Designing a nanobody against a ribosomal eL8/eL30/eS12/Gadd45 domain protein

The surface covered by this nanobody consists of the target's N-terminal segment and a neighbouring group of strands, where hydrophobic side chains lie beside accessible backbone and a few charged residues. The target is a ribosomal protein eL8/eL30/eS12/Gadd45 domain-containing protein from Bacillota.

Target sequence: MKLEELKNLNKVIGTKQTARALKEEKLQYVIIAKDADERVVKNTQEIANEKNVEVVYVESMQQLGSACGIQVKAATVGILK

Starting nanobody: EVQLLESGGGEVQPGGSLRLSCAASGFTVSSAPMSWYRQAPGKQREWVSTIFRKLRTNYAESVKGRFTISRDNAKNTLYLQMSSLRAEDTAVYYCAKSYGNYLPTSDSEPSWGQGTLVTVKP

This is the structural model for those sequences.
Amino acid sequence: MKLEELKNLNKVIGTKQTARALKEEKLQYVIIAKDADERVVKNTQEIANEKNVEVVYVESMQQLGSACGIQVKAATVGILK
Amino acid sequence: EVQLLESGGGEVQPGGSLRLSCAASGFTVSSAPMSWYRQAPGKQREWVSTIFRKLRTNYAESVKGRFTISRDNAKNTLYLQMSSLRAEDTAVYYCAKSYGNYLPTSDSEPSWGQGTLVTVKP
Repeated sequence: MKLEELKNLNKVIGTKQTARALKEEKLQYVIIAKDADERVVKNTQEIANEKNVEVVYVESMQQLGSACGIQVKAATVGILK
Repeated sequence: EVQLLESGGGEVQPGGSLRLSCAASGFTVSSAPMSWYRQAPGKQREWVSTIFRKLRTNYAESVKGRFTISRDNAKNTLYLQMSSLRAEDTAVYYCAKSYGNYLPTSDSEPSWGQGTLVTVKP
């Protein structure tokens, strides 16, 4: 799946929303931007590993935000079941 | 050297089934996300399905419930089980390997196989 295909998927955008959805076991996988501050995304990564949810990466928050169709950068996106 | 060899394509009637295979060499199929894509005549290549390293799967809406992606680590092979085939599924099907645990972008194309043709007859 290429990053540009995210706009047609059911998703939550943002690190806090993704962490909540992970705890509620609503996500198939999580996408994290590599240029995001590690301190911002660390908790979400830990929850994903604990829940055995796949984490995949993209190079930049700008790429991730654009792929979601938003006017701002995104550090984390969760893809709903 | 990464190589991907698709097989299993052919002609089939509507409602029929096929299983595609992608034999991989130069890497382990469990080491990266693996995908199937397809390209119908005169159209752009479109994503079909992905299997992630932890066996999570995702499907394009047009194939959900009809196609199943899987892999066999012992044979180093990726599969696409297709059922309830329709004329719109006619395409060349490509196996694809992502680099590391990254999603492909316009700046980071996956490794592609040569493709295998699936034709669903009227």

Numbering runs sequentially along each chain, not by an antibody scheme. All structures and changes in binding are predicted, not measured. Each round modifies the best design so far and is judged against it, and only improvements are carried forward.

Round 1 tries Y102->F/L103->D in the binder's CDR3. Y102 lies against target K34, Y57, V58 and E59, while L103 touches target M1, I31, V56 and V58 and pairs its backbone with Y57. The result is predicted to be a looser binder than the starting design. No reliable pose emerges, but placing a carboxylate among hydrophobic side chains is a plausible cost.

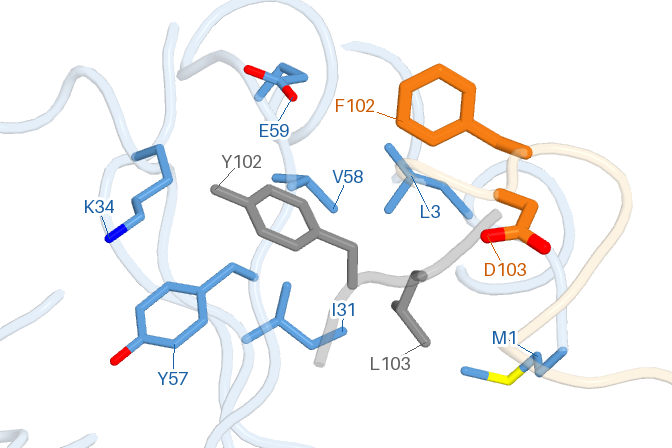
Y102->F/L103->D laid onto the earlier pose, with old side chains gray, new ones orange, and target residues, including M1, I31, Y57 and V58, blue. In every panel, a dashed line is a polar contact in that particular model; the text goes by what most predictions agree on, which may be fewer bonds.

Round 2 tries R56->E/Y102->P. In CDR2, R56 hydrogen-bonds to the backbone of target N52, and in CDR3, Y102 covers target K34 and Y57 to E59. The computed binding outlook is negative. The new contacts are uncertain, and the charge reversal, the lost aromatic ring or proline's backbone constraint could each contribute.

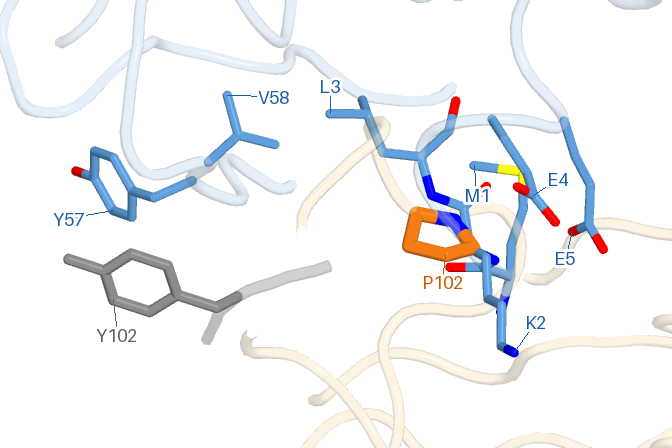
Y102->P laid onto the earlier pose, with target M1 to E5, Y57 and V58.

Round 3 tries N58->R/P104->Y. N58 in CDR2 hydrogen-bonds to target Y29, while P104 in CDR3 rests on target K2 and pairs its backbone with L3. With these substitutions present, modelled binding appears diminished. The binder cannot be placed reliably, so crowding by the larger side chains is only a possibility.

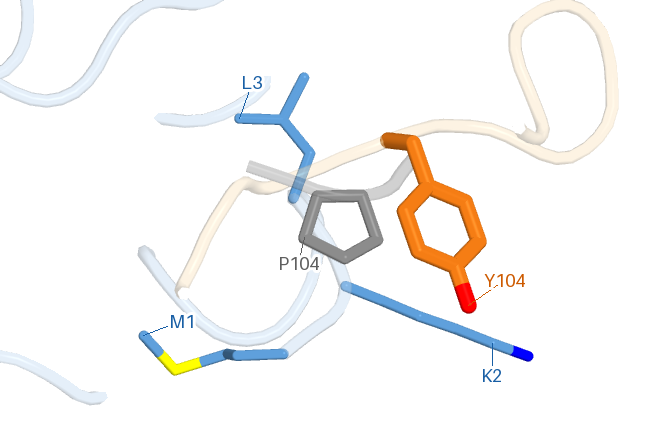
P104->Y with target M1, K2 and L3.

Round 4 tries N58->Q/Y102->T, lengthening the amide that bonds to target Y29 and removing the ring that lies on target Y57. Once both are in place, the binder is expected to hold the target more loosely. Without a dependable structure, the cost cannot be traced to either substitution.

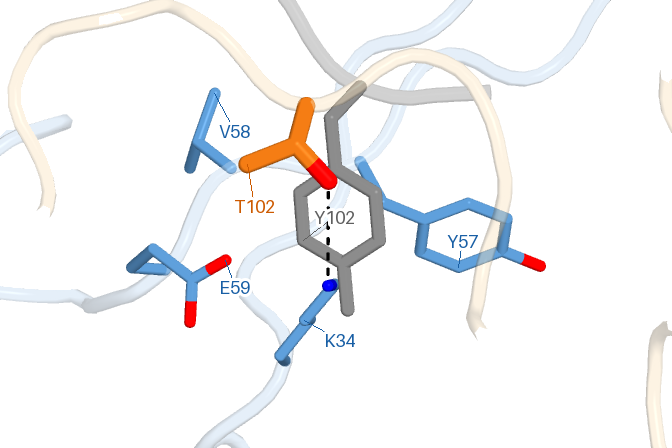
Y102->T with target K34, Y57, V58 and E59.

Round 5 tries R56->N/L103->V, shortening the side chains that reach the target's N52 backbone and its hydrophobic patch around I31. Following this change, the binder is predicted to bind more weakly. Its pose is unresolved. Valine may fill the patch less well, though the loss of arginine could also matter.

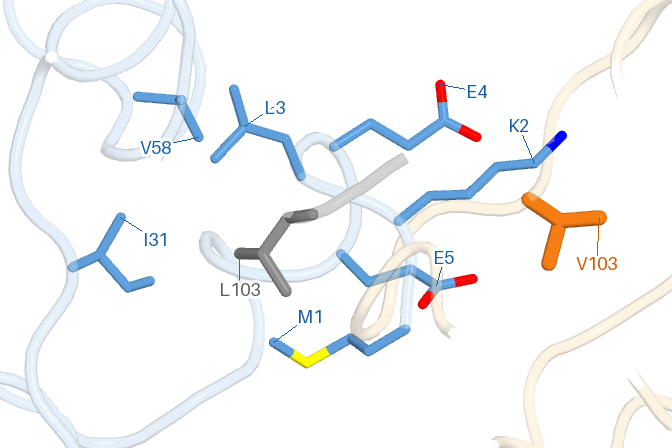
L103->V laid onto the earlier pose, with target M1 to E5, I31 and V58.

Round 6 tries S35->E in CDR1, where serine hydrogen-bonds to the backbone of target M1. The substitution seems unfavorable to predicted binding. No clear arrangement results, but a longer, charged side chain probably fits poorly so close to the target's backbone.

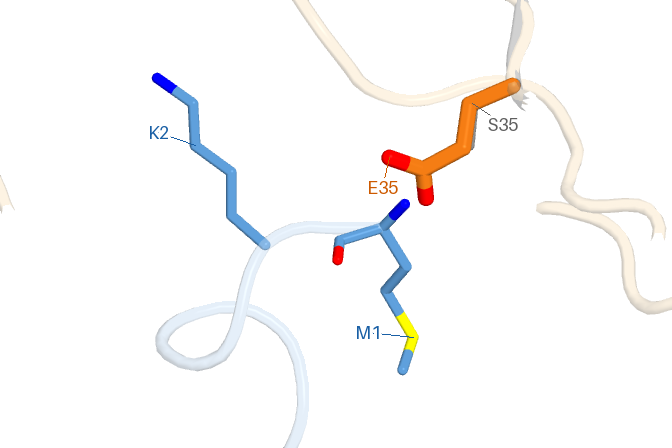
S35->E laid onto the earlier pose, with target M1 and K2.

Round 7 tries P33->I in CDR1, where proline has no lasting contact with the target. The result is predicted to be a far tighter binder and becomes the best design so far. I33 now rests on target V56, and binder T50, K54 and R56 gain contact with target M1, V53 and Q28, respectively. Isoleucine probably extends the hydrophobic interface, and removing proline may help the neighbouring CDR2 settle.

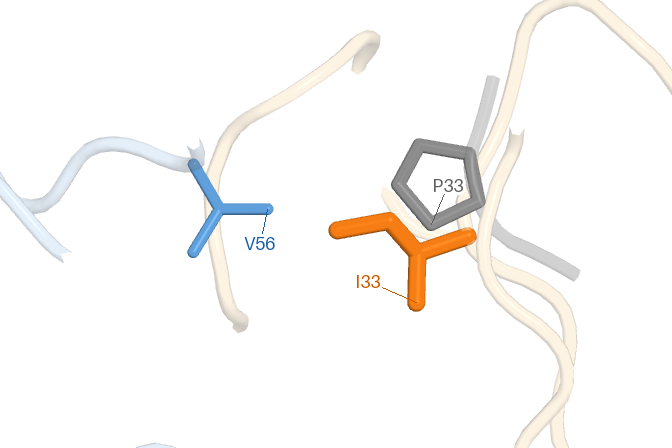
P33->I with target V56.

Round 8 tries F52->H in CDR2, whose phenyl ring sits against target Y29, E54 and V56. The computed binding outlook is strongly negative. Histidine's contacts cannot be established, but a smaller, more polar ring is likely a poor match for the target's tyrosine and valine.

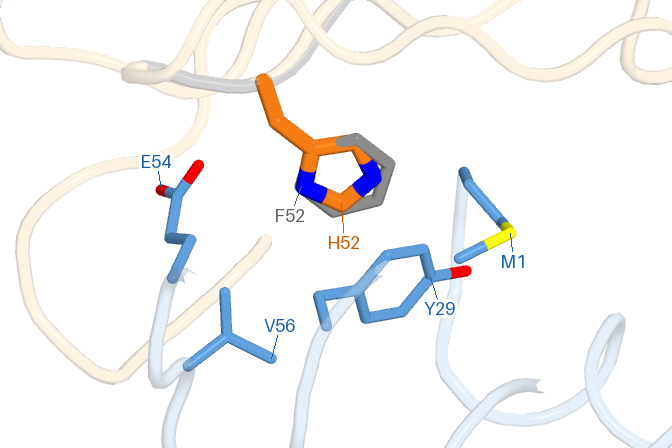
F52->H laid onto the earlier pose, with target M1, Y29, E54 and V56.

Round 9 tries T105->N in CDR3, where threonine leans on target L3. In the presence of asparagine, modelled binding appears greatly diminished. The pose is uncertain, though one reading is that threonine's methyl group suits the leucine better than an amide does.

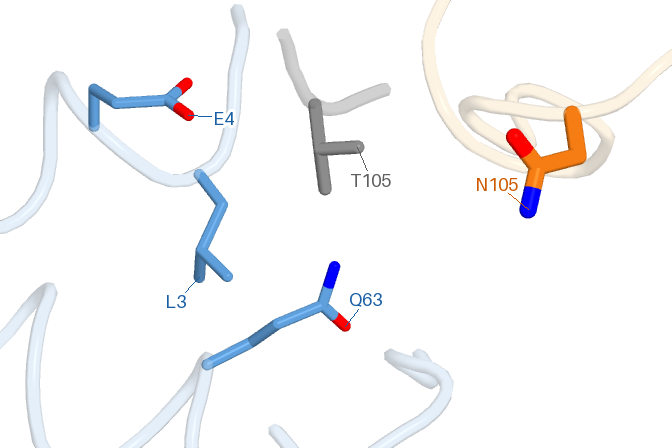
T105->N laid onto the earlier pose, with target L3, E4 and Q63.

Round 10 tries L103->F/P104->R. Binder L103 now sits among target M1, L3, I31, V56 and V58, and the two positions pair their backbones with target Y57 and L3. Once substituted, the binder is expected to bind far more loosely. No trustworthy pose is available. Phenylalanine may overfill the patch, or the loop may need proline's rigidity.

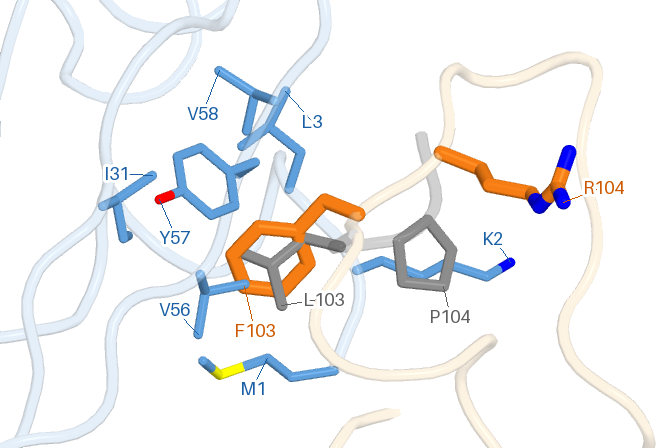
L103->F/P104->R with target M1 to L3, I31 and V56 to V58.

Round 11 tries T50->N/F52->Y in CDR2. T50 touches target M1 and hydrogen-bonds to its backbone, while F52 covers target Y29, E54 and V56. Following these substitutions, predicted binding is much weaker. The geometry is undetermined, but both add polarity where nonpolar contact may be preferred.

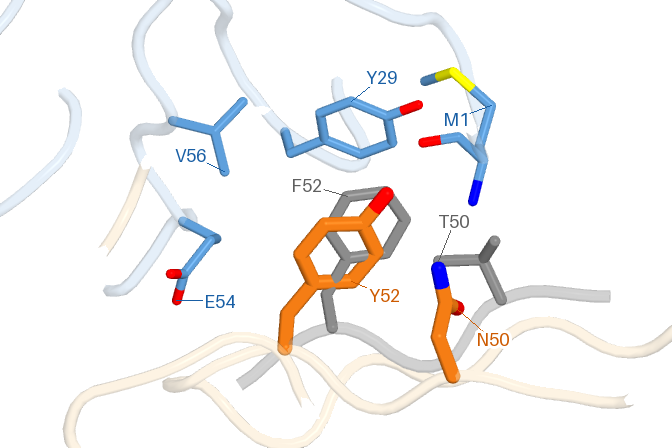
T50->N/F52->Y with target M1, Y29, E54 and V56.

Round 12 tries R53->F in CDR2. The arginine lies along target E54, forming a salt bridge through its side chain and a hydrogen bond through its backbone. The substitution seems highly unfavorable to predicted binding. F53 keeps only the backbone bond. Binder T50 and K54 lose their packing against target M1 and V53, although R56 gains a bond to the target's Q28 backbone. The lost charge pair is the likeliest cause.

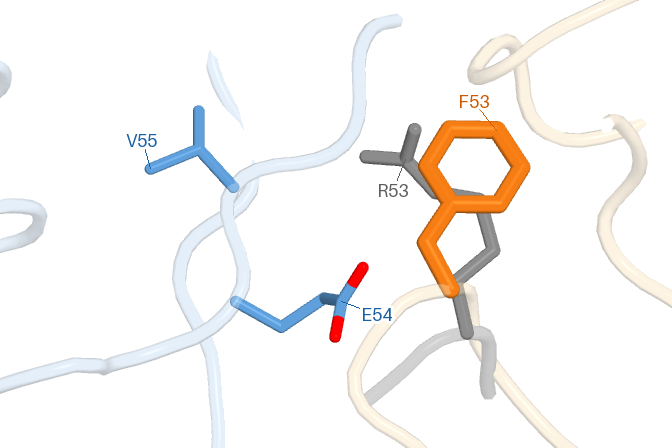
R53->F with target E54 and V55.

Round 13 tries S106->G in CDR3, where serine only grazes target E4. The result is predicted to be a far looser binder than the best design so far. G106 gains a backbone hydrogen bond to target E4, while binder K54 loses contact with target V53. These contacts hardly explain so large a decline, though glycine may make the loop too flexible.

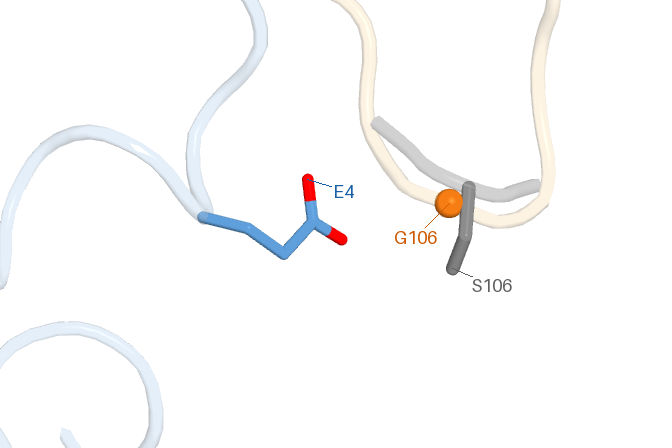
S106->G with target E4.

Round 14 tries N101->F/L103->V. Both CDR3 residues pair their backbones with target Y57, and L103 fills the hydrophobic patch. Once both are replaced, the binder is expected to bind much more loosely. The pose shifts, with F101 occupying the patch and reaching target L6 and Y29, while V103 touches only target L3. Binder Y102 gains backbone bonds to target M1 and L3, but the Y57 pairing disappears, as do the bonds from binder S35 and T50 to M1. Extensive new packing apparently cannot compensate for disturbing the original alignment.

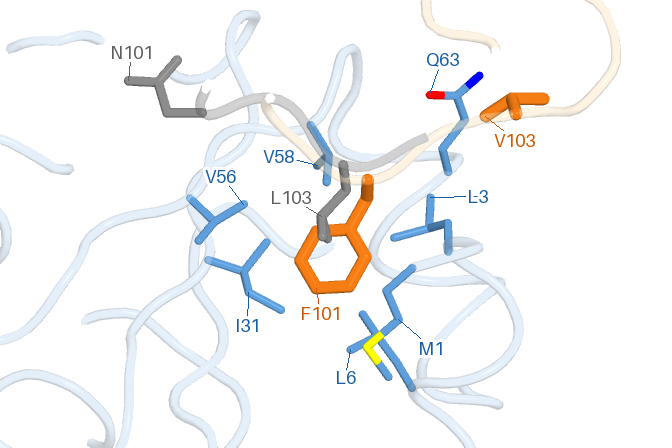
N101->F/L103->V with the old binder laid onto the new pose, near target M1, L3, L6, I31, V56 and V58.

Round 15 tries L55->G/R56->P in CDR2. L55 makes no consistent target contact, while R56 now touches target Q28 and lies near the similarly charged target K81. With this pair present, modelled binding appears enhanced, and both join I33 in the best design so far. P56 keeps the Q28 contact, and G55 still has no steady partner. Relief of charge repulsion may help, as may a turn better suited to glycine and proline, but the two effects are not separated.

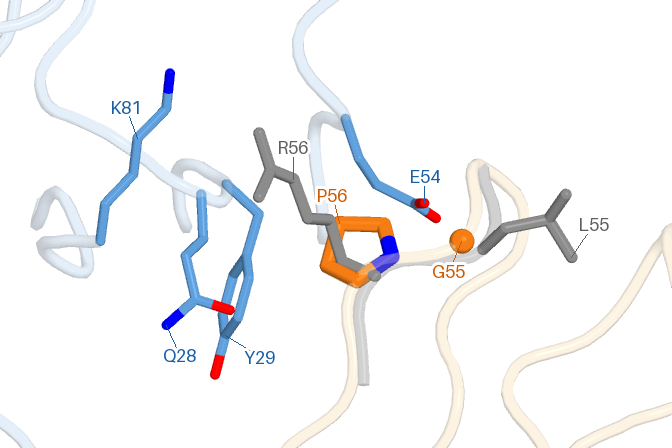
L55->G/R56->P with target Q28, Y29, E54 and K81.

Round 16 tries F52->Y/N58->P. Binder F52 now touches target M1, Y29, E54 and V56, while N58 lies against target L9 and Y29 and hydrogen-bonds to the latter. Following this change, predicted binding is far weaker. Y52 loses target M1, and P58 has no stable contact. Binder I33 also leaves target V56, and both the S35 bond and the T50 packing at target M1 disappear, although framework Y37 gains packing on target K2. The disturbance seems to spread well beyond the substituted positions.

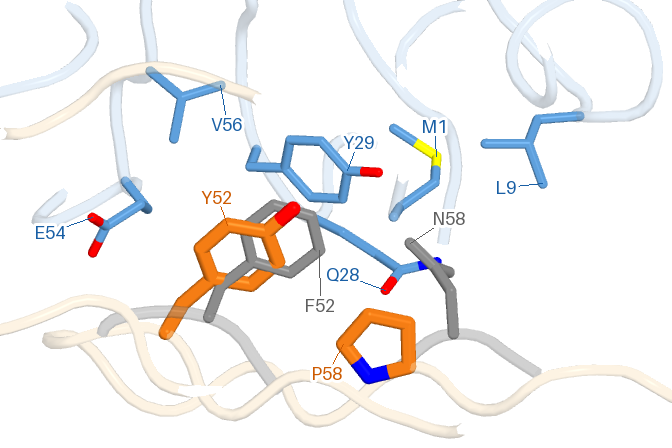
F52->Y/N58->P with target M1, L9, Q28, Y29, E54 and V56.

Round 17 tries N58->L/E109->Y, replacing the amide bonded to target Y29 and the CDR3 glutamate that forms a salt bridge with target K2. The pair seems unfavorable to predicted binding. L58 touches target M1, L9 and Y29 without the hydrogen bond, and Y109 finds no lasting partner. Binder P104 gains a backbone bond to target M1, but binder S35, Y37 and T50 each lose a bond to the target's N-terminal backbone. The polar losses plausibly outweigh the added packing.

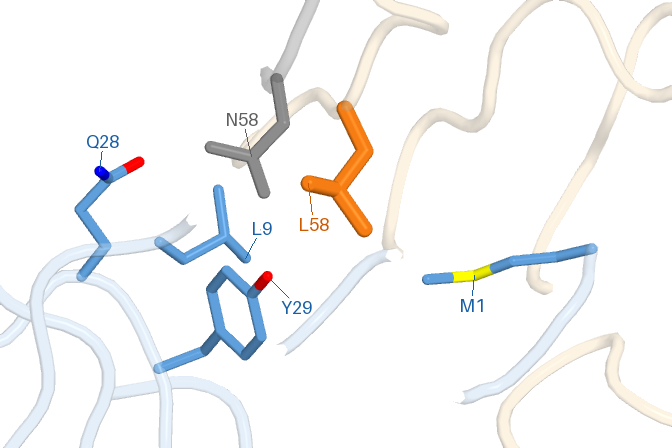
N58->L with target M1, L9, Q28 and Y29.

Round 18 tries N58->M alone, at the binder position facing target L9 and Y29. The result is predicted to be a much looser binder. M58 touches target Q28 and Y29 but makes no hydrogen bond. Binder T50 and P56 lose packing on target M1 and Q28, and R53 loses its backbone bond to target E54. This suggests that the site prefers asparagine's short, polar side chain.

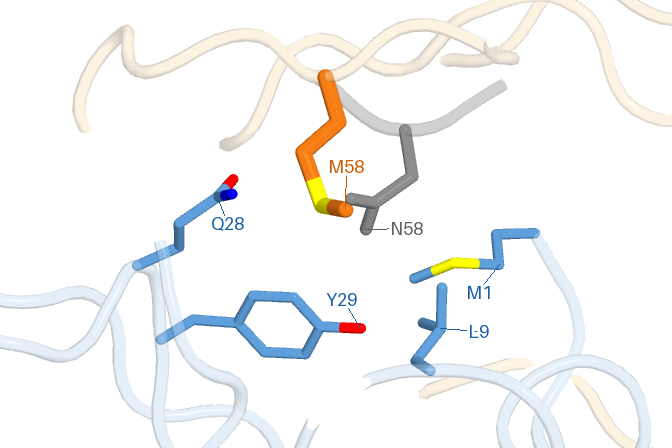
N58->M with target M1, L9, Q28 and Y29.

Round 19 tries D107->S/P110->F in CDR3. D107 just brushes target Q63, and P110 has no regular target contact. The computed binding outlook is positive, and both substitutions are kept. F110 rests on target K2, which S107 touches lightly, and binder T57 gains a backbone hydrogen bond to target Q28. Binder E109 loses its salt bridge to K2, and Y37 its bond to target M1. An aromatic ring against lysine's long side chain may repay those losses, though neither substitution is tested alone.

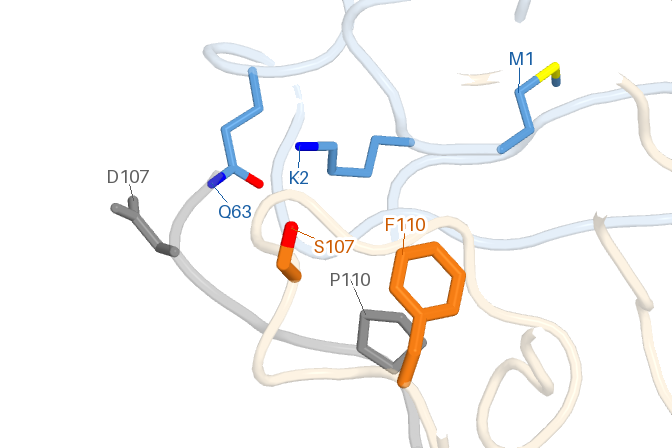
D107->S/P110->F with target M1, K2 and Q63.

The best design overall carries P33->I/L55->G/R56->P/D107->S/P110->F. It is predicted to bind far better than the start, and its interface is modelled with confidence.

Final sequence: EVQLLESGGGEVQPGGSLRLSCAASGFTVSSAIMSWYRQAPGKQREWVSTIFRKGPTNYAESVKGRFTISRDNAKNTLYLQMSSLRAEDTAVYYCAKSYGNYLPTSSSEFSWGQGTLVTVKP

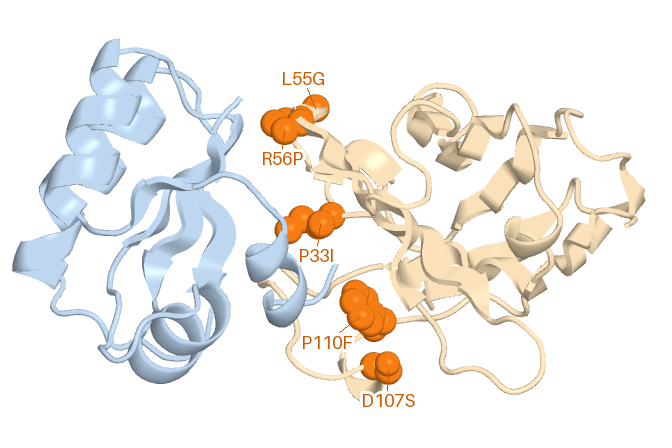
The whole final complex, with the target pale blue, the binder pale orange, and side chains that differ from the start as orange spheres.

The predictions favor a binder that holds the target's backbone while covering its hydrophobic surface. Binder N101 and L103 pair with target Y57, P104 pairs with target L3, and S35, Y37 and T50 bond to the backbone of target M1 and K2. Around these bonds, the favored binder has isoleucine at 33 and phenylalanine at 52 over target V56, leucine at 103 in the patch around target I31, and threonine at 105 against target L3. Binder W47 and Y102 add aromatic cover near target M1 and Y57.

At the edges, the predictions favor arginine at binder position 53 opposite target E54, and a short amide at 58 beside target Y29. Glycine with proline at 55 and 56, and serine with phenylalanine at 107 and 110, are supported as pairs. The single substitutions argue against a long acidic side chain at binder position 35, histidine at 52, hydrophobic replacements at 53 or 58, an amide at 105 and glycine at 106. Every pair that alters binder positions 101 to 104 also lowers predicted binding, so added packing looks most promising where it leaves that stretch and its backbone bonds intact.